# Mutating a minibinder against a TerB family tellurite resistance protein

The target was a bacterial TerB family tellurite resistance protein.

Target sequence: MTQPQREALFDLLTLSIYADAHISLTEERLLESAFIAEGWDSEYPKSLFIDESFARAREMAESDDSIFDYINERAQVFTTKTAQKEVLGVVKGILKSDGETPEENEFYSLLVQALPKAK

Starting binder: QLLPPEENIRATIEALRELEREGKISEEEFEDLVLIVNRVGESGDYYFTVERKGDEYFLVVRRRPPQ

All structures and effects described here were predicted by computation and judged at the binding interface, not measured.

## Round 1: D32I

D32I raised the binder's predicted affinity by a large margin. The aspartate, on the binder's second helix, had made no steady target contact, whereas isoleucine packed against target L31, E32 and F35. A hydrophobic side chain probably suited this largely nonpolar patch better than a carboxylate beside a glutamate. Although binder I36 lost its contact with target I23, this design became the template.

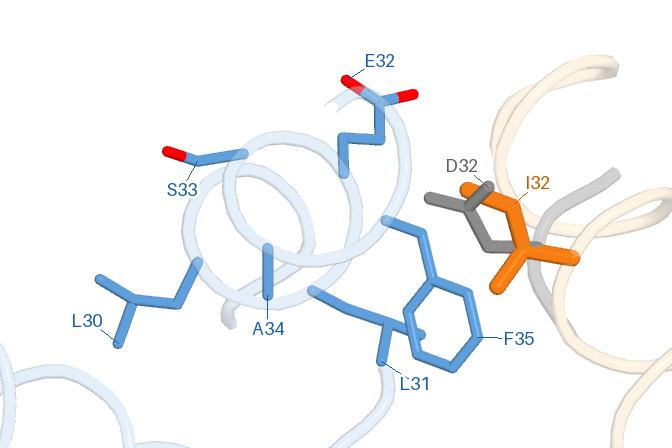
D32I near target L31, E32 and F35, with the old side chain in gray, the new one in orange and target residues in blue. The close-ups each come from a single predicted structure, whose polar contacts are dashed; the description keeps to bonds found in a majority of the models.

## Round 2: V40N/F58Y

Checked in silico, V40N/F58Y looked like a major downgrade. Binder V40, on the second helix, had packed against target Y18 and F54, and binder F58, on the second strand, against target H22 and S24. The mutant could not be placed on the target with confidence, so its contacts were unknown. A polar amide against aromatic rings was a plausible cause, but the two mutations could not be separated. Both were dropped.

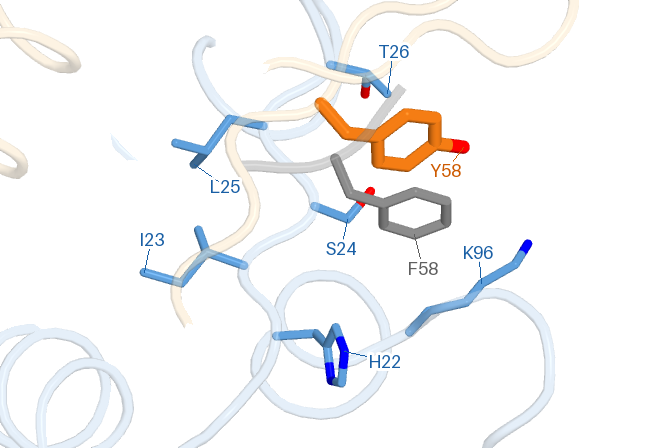
F58Y with target H22 through T26 and K96.

## Round 3: L16M/R62Y

The model said L16M/R62Y weakened the interface. Binder R62, on the second strand, had hydrogen-bonded to target H22, while tyrosine found no steady partner. On the first helix, binder L16 had only grazed target L25, and methionine made no lasting contact. The lost hydrogen bond seemed the likelier cost, and the template stayed as it was.

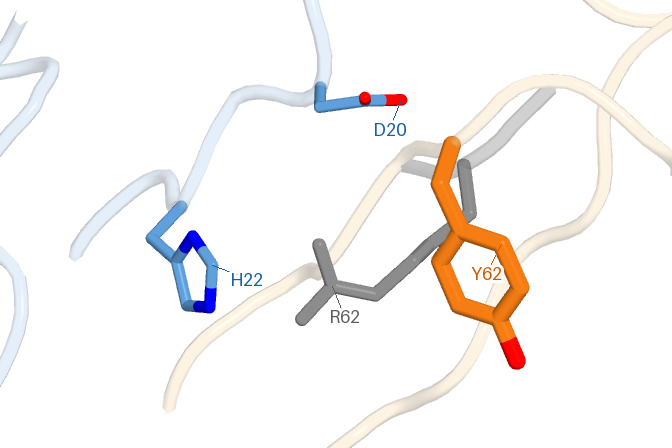
R62Y with target D20 and H22.

## Round 4: I36V/V61A

I36V/V61A was a likely setback in the predictions. Shortening binder I36, on the second helix, kept its contact with target I17 but gave up target F35. Binder A61 preserved the strand's backbone hydrogen bond to target A21, yet no longer reached target I17 as valine had. Both mutations removed nonpolar surface, which new hydrogen bonds to target Y18 apparently did not repay. Neither was kept.

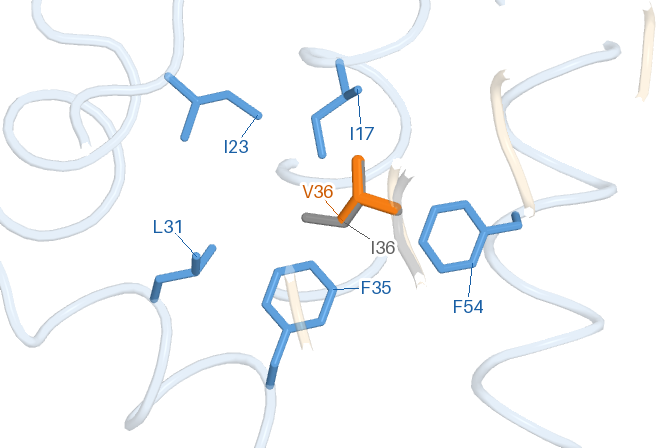
I36V among target I17, I23, L31, F35 and F54.

## Round 5: K53R

K53R left predicted affinity about unchanged. On the binder's first strand, arginine kept lysine's salt bridge to target D98, though not its packing against that residue. Either positive side chain seemed to serve beside this acidic loop residue, and the template retained lysine.

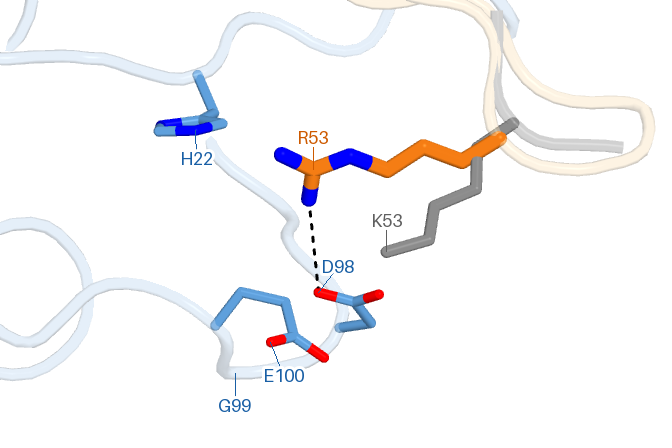
K53R with target H22, D98, G99 and E100.

## Round 6: R63F

In silico, R63F came out as a downgrade. Binder R63, on the second strand, had lightly touched target A61 and E62, while phenylalanine only brushed target D20. Packing was also lost between binder L35 and target F35, and between binder E56 and target T26. A positive charge may have suited these acidic surroundings better than a ring, though such faint contacts gave little to go on. Arginine stayed.

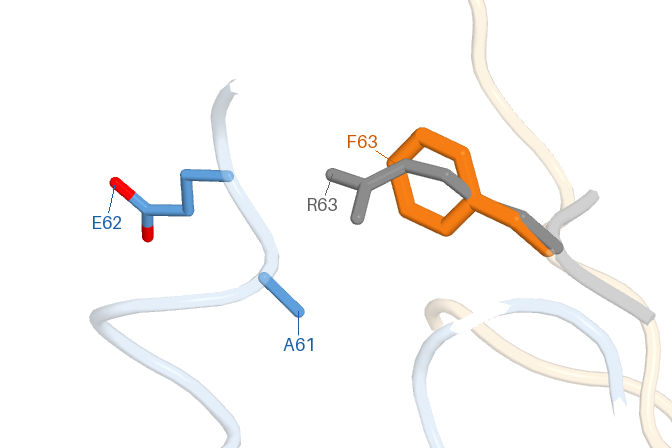
R63F with target A61 and E62.

## Round 7: V61I/R62A

According to the model, V61I/R62A weakened the interface. Binder I61 kept the backbone bond to target A21 but, despite being larger, lost valine's packing on target I17. Binder A62 could not hydrogen-bond to target H22 and merely skimmed target D20. The result echoed the earlier losses involving these strand positions, again without isolating either, and the pair was discarded.

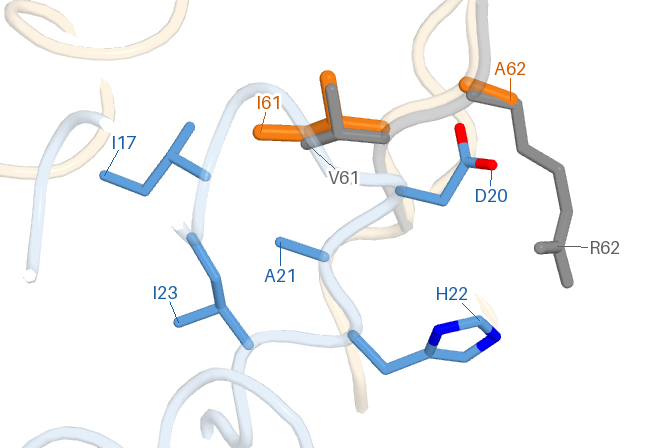
V61I/R62A with target I17 and D20 through I23.

## Round 8: E56Q

E56Q was predicted to be a wash. Binder E56, on the second strand, had packed against target T26, and glutamine made only glancing contact there. Neither the charge nor that packing appeared essential, and the template was unchanged.

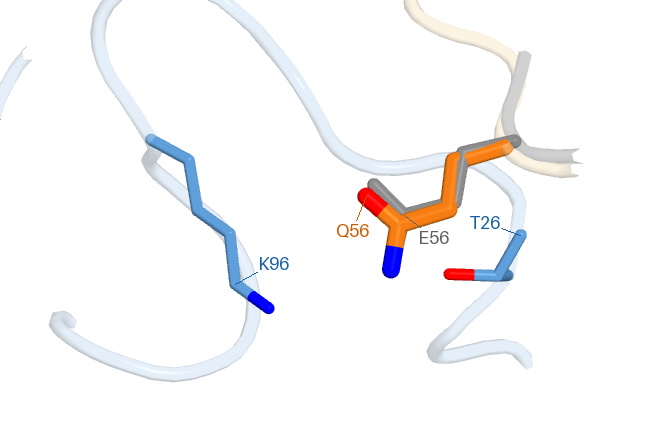
E56Q with target T26 and K96.

## Round 9: K24R/V40S

K24R/V40S sharply lowered predicted affinity. Binder K24, in a loop, had scarcely met target L25, and arginine made no steady contact. At binder position 40, valine's packing on target Y18 and F54 dwindled to serine's faint contacts with those rings and target I17. Both designs with a polar residue here had now fared very poorly, suggesting a need for hydrophobic bulk, although each carried a second mutation. The pair was dropped.

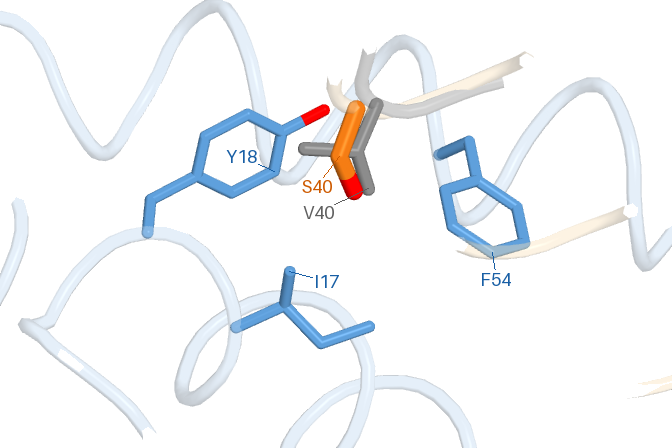
V40S with target I17, Y18 and F54.

## Round 10: R39I

The in silico check marked R39I as a downgrade. Binder R39, on the second helix, had both packed on target F54 and formed a salt bridge with target D51. Isoleucine managed only the packing. This single mutation suggested that the site rewarded a long side chain ending in a positive charge, and arginine was retained.

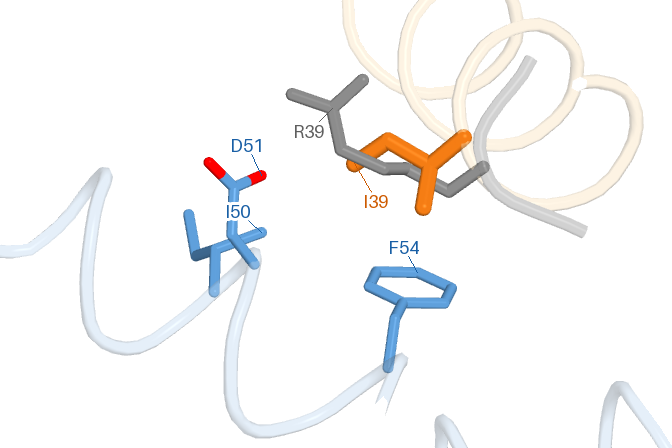
R39I with target I50, D51 and F54.

## Round 11: E28R/E42K

The model rated the interface about the same with E28R/E42K. Both positions lay on the binder's second helix. Binder E28 had sat near the like charge of target E32, whereas arginine packed on target E32 and I36. Binder K42 lost glutamate's marginal contact with target R58. Relieving the repulsion brought no net benefit in this pairing, and neither mutation was adopted.

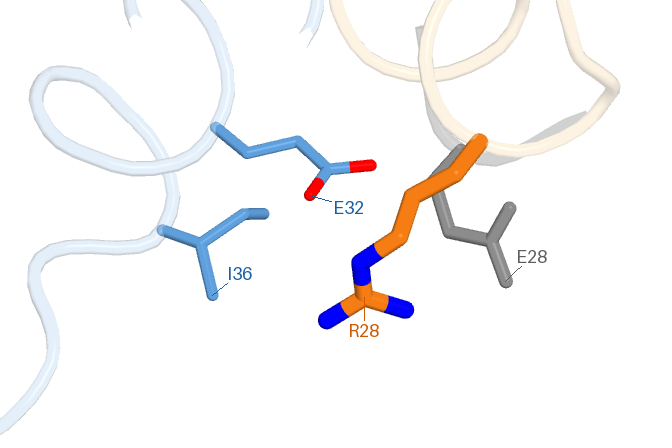
E28R with target E32 and I36.

## Round 12: R39K/Y46I

R39K/Y46I was computed to be a likely setback. Binder K39 preserved both the salt bridge to target D51 and the packing on target F54. On the first strand, however, binder I46 lost tyrosine's contact with target Y18. The missing aromatic ring was the more obvious suspect, though lysine was never tried alone. The template stood.

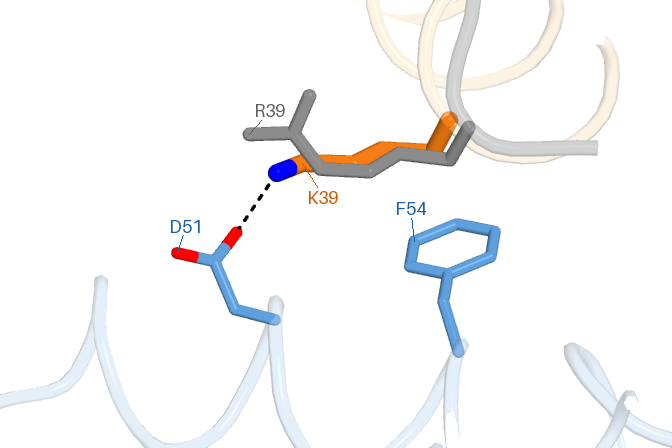
R39K with target D51 and F54.

## Round 13: E29N

With E29N, predicted affinity held roughly level. Binder E29, on the second helix, had packed on target E28 while lying near the negative charges of target E28 and E32. Asparagine removed that repulsion, hydrogen-bonded to the backbone of target E28 and extended its packing to target L31 and E32. The contacts did not explain the lack of gain, although binder L35 did lose its packing on target F35. Glutamate remained.

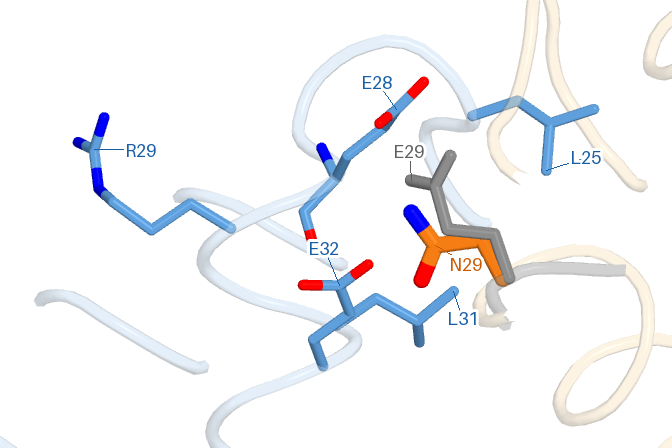
E29N with target L25, E28, R29, L31 and E32.

## Round 14: E28T/T49L

Checked in silico, E28T/T49L looked like an upgrade. Threonine at binder position 28 packed against target E32 without glutamate's repulsion. Binder position 49, on the first strand, made no steady target contact as either threonine or leucine. Elsewhere, binder R62 gained hydrogen bonds to the backbone of target D20 and A21.

Because E28R/E42K had also removed the repulsion without benefit, charge relief alone was an incomplete explanation. Threonine's small size or an indirect effect of leucine may have contributed. Both mutations entered the template, joining D32I.

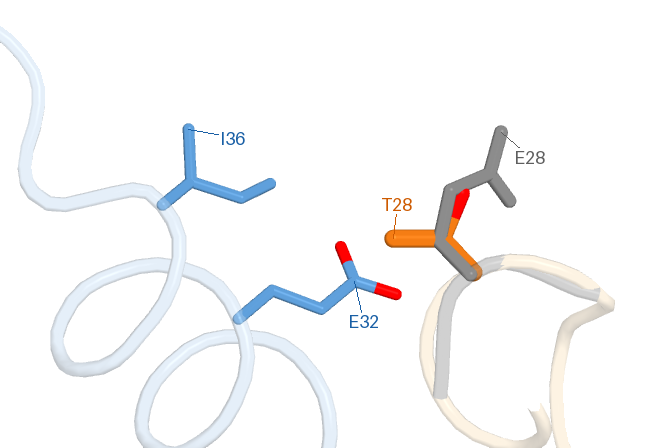
E28T with target E32 and I36.

## Round 15: F58D/V60K

The model predicted a weaker interface for F58D/V60K. In the new template, binder F58 lay across target H22, S24, K96 and D98. Aspartate packed on and hydrogen-bonded to target H22 and formed a salt bridge with target K96, but covered less of the surface. Further along the strand, binder K60 packed on target H22 as valine had, while binder R62 lost its hydrogen bond to that histidine. The new polar contacts apparently did not offset these losses, and the pair was dropped.

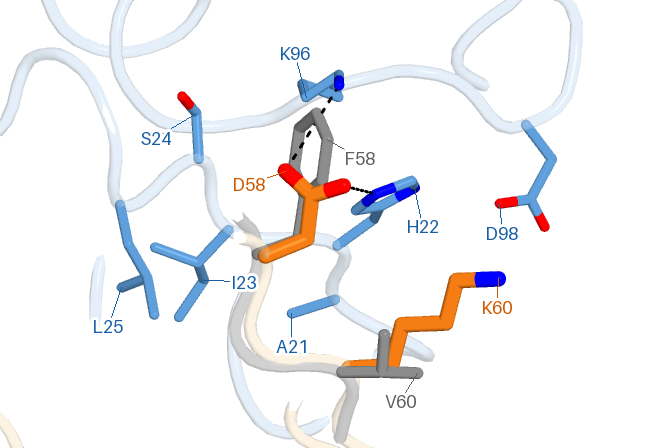
F58D/V60K with target A21 through L25, K96 and D98.

## Round 16: E6A/E29A

E6A/E29A was likely a wash, going by the predictions. Binder position 6, on the first helix, had no steady target contact before or after. Binder A29 still packed on target E28, shedding both the repulsion and glutamate's contact with target L31. As with asparagine, position 29 seemed tolerant. The template did not change.

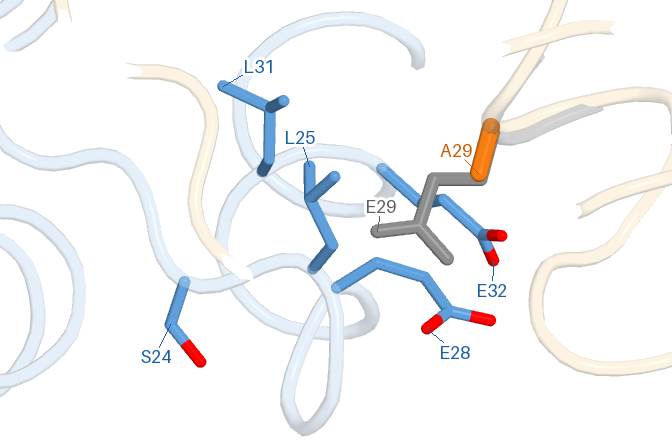
E29A with target S24, L25, E28, L31 and E32.

## Round 17: L33F/L35I

L33F/L35I lowered predicted affinity. On the binder's second helix, F33 kept leucine's contacts with target L25 and L31 and added target I23 and E28. Binder I35 only grazed target F35 and F54, where leucine had packed properly on target F35. Binder S26 also lost its hydrogen bond to target E32. The larger ring may have displaced the helix, or the branched isoleucine may have fitted poorly. Both leucines stayed.

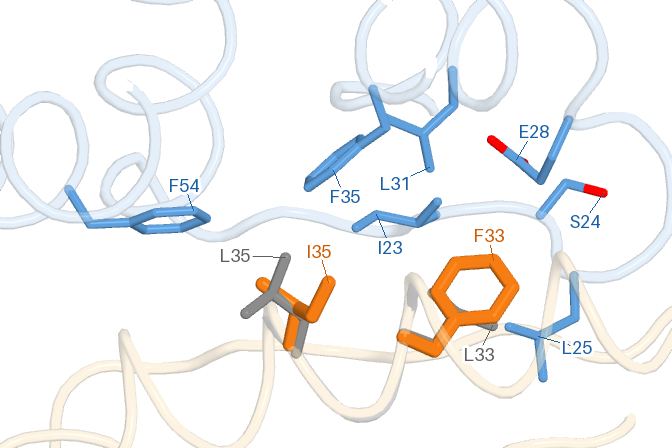
L33F/L35I with target I23, S24, L25, E28, L31, F35 and F54.

## Round 18: I36F

In silico, I36F appeared to be a severe downgrade. Binder I36 had packed on target I17 and F35, and phenylalanine reached target I23, L31 and F54 as well. The added contacts did not explain the loss, but the ring may have been too bulky for this hydrophobic pocket. With the smaller valine also part of a poorer design, isoleucine seemed the best fit of those tried, and it was retained.

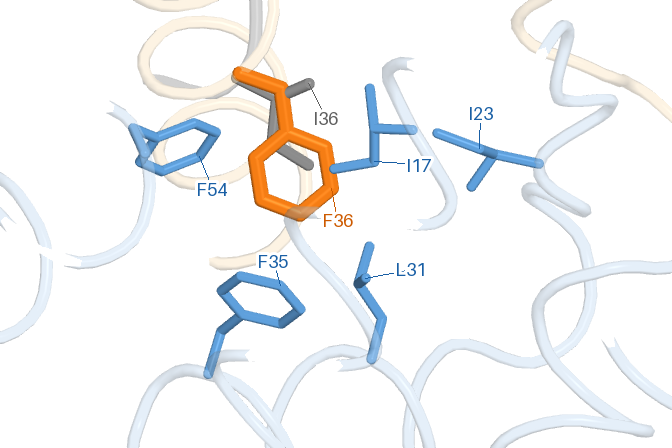
I36F among target I17, I23, L31, F35 and F54.

## The final design: E28T/D32I/T49L

The best design was the template from round 14. Its interface was confidently modelled, and it was predicted to bind far better than the starting binder.

Final binder: QLLPPEENIRATIEALRELEREGKISETEFEILVLIVNRVGESGDYYFLVERKGDEYFLVVRRRPPQ

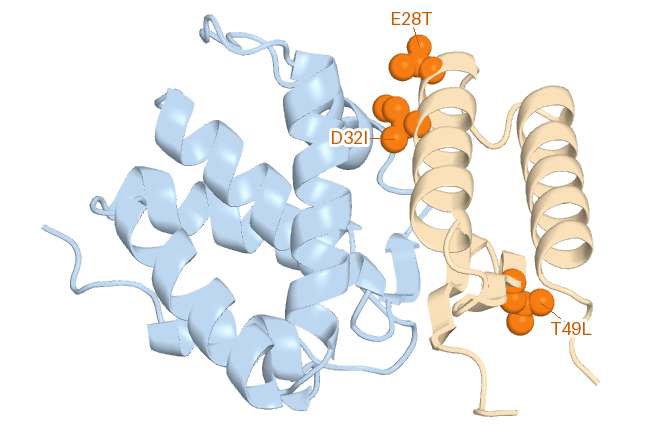
The final complex, with the target in pale blue, the binder in pale orange and side chains that differ from the start as orange spheres.

## What the target wants from a binder

The predictions favored a helix presenting medium-sized aliphatic side chains to target I17, Y18, L25, L31, F35 and F54. Binder I32, L33, L35, I36 and V40 supplied that face, with isoleucine at 32 giving the clearest gain. Beside it, the predictions favored a long, positive residue at binder 39 for target D51, and a small, neutral one at binder 28, though the latter was supported only together with T49L.

The binder's second strand paired its backbone at positions 57, 59 and 61 with target L25, I23 and A21. Here the better-rated designs kept aromatic F58, compact V61, R62 for hydrogen bonding around target H22, and R63 near target E62. They also kept binder Y46 against target Y18, although only R63 among these was tested alone. Binder positions 6, 29, 53 and 56 tolerated the substitutions tried.

The predictions argued against polar residues at binder 40, phenylalanine at 36 or 63, and removing the charge at 39. They favored side chains that fitted their site over those that simply touched more of the target.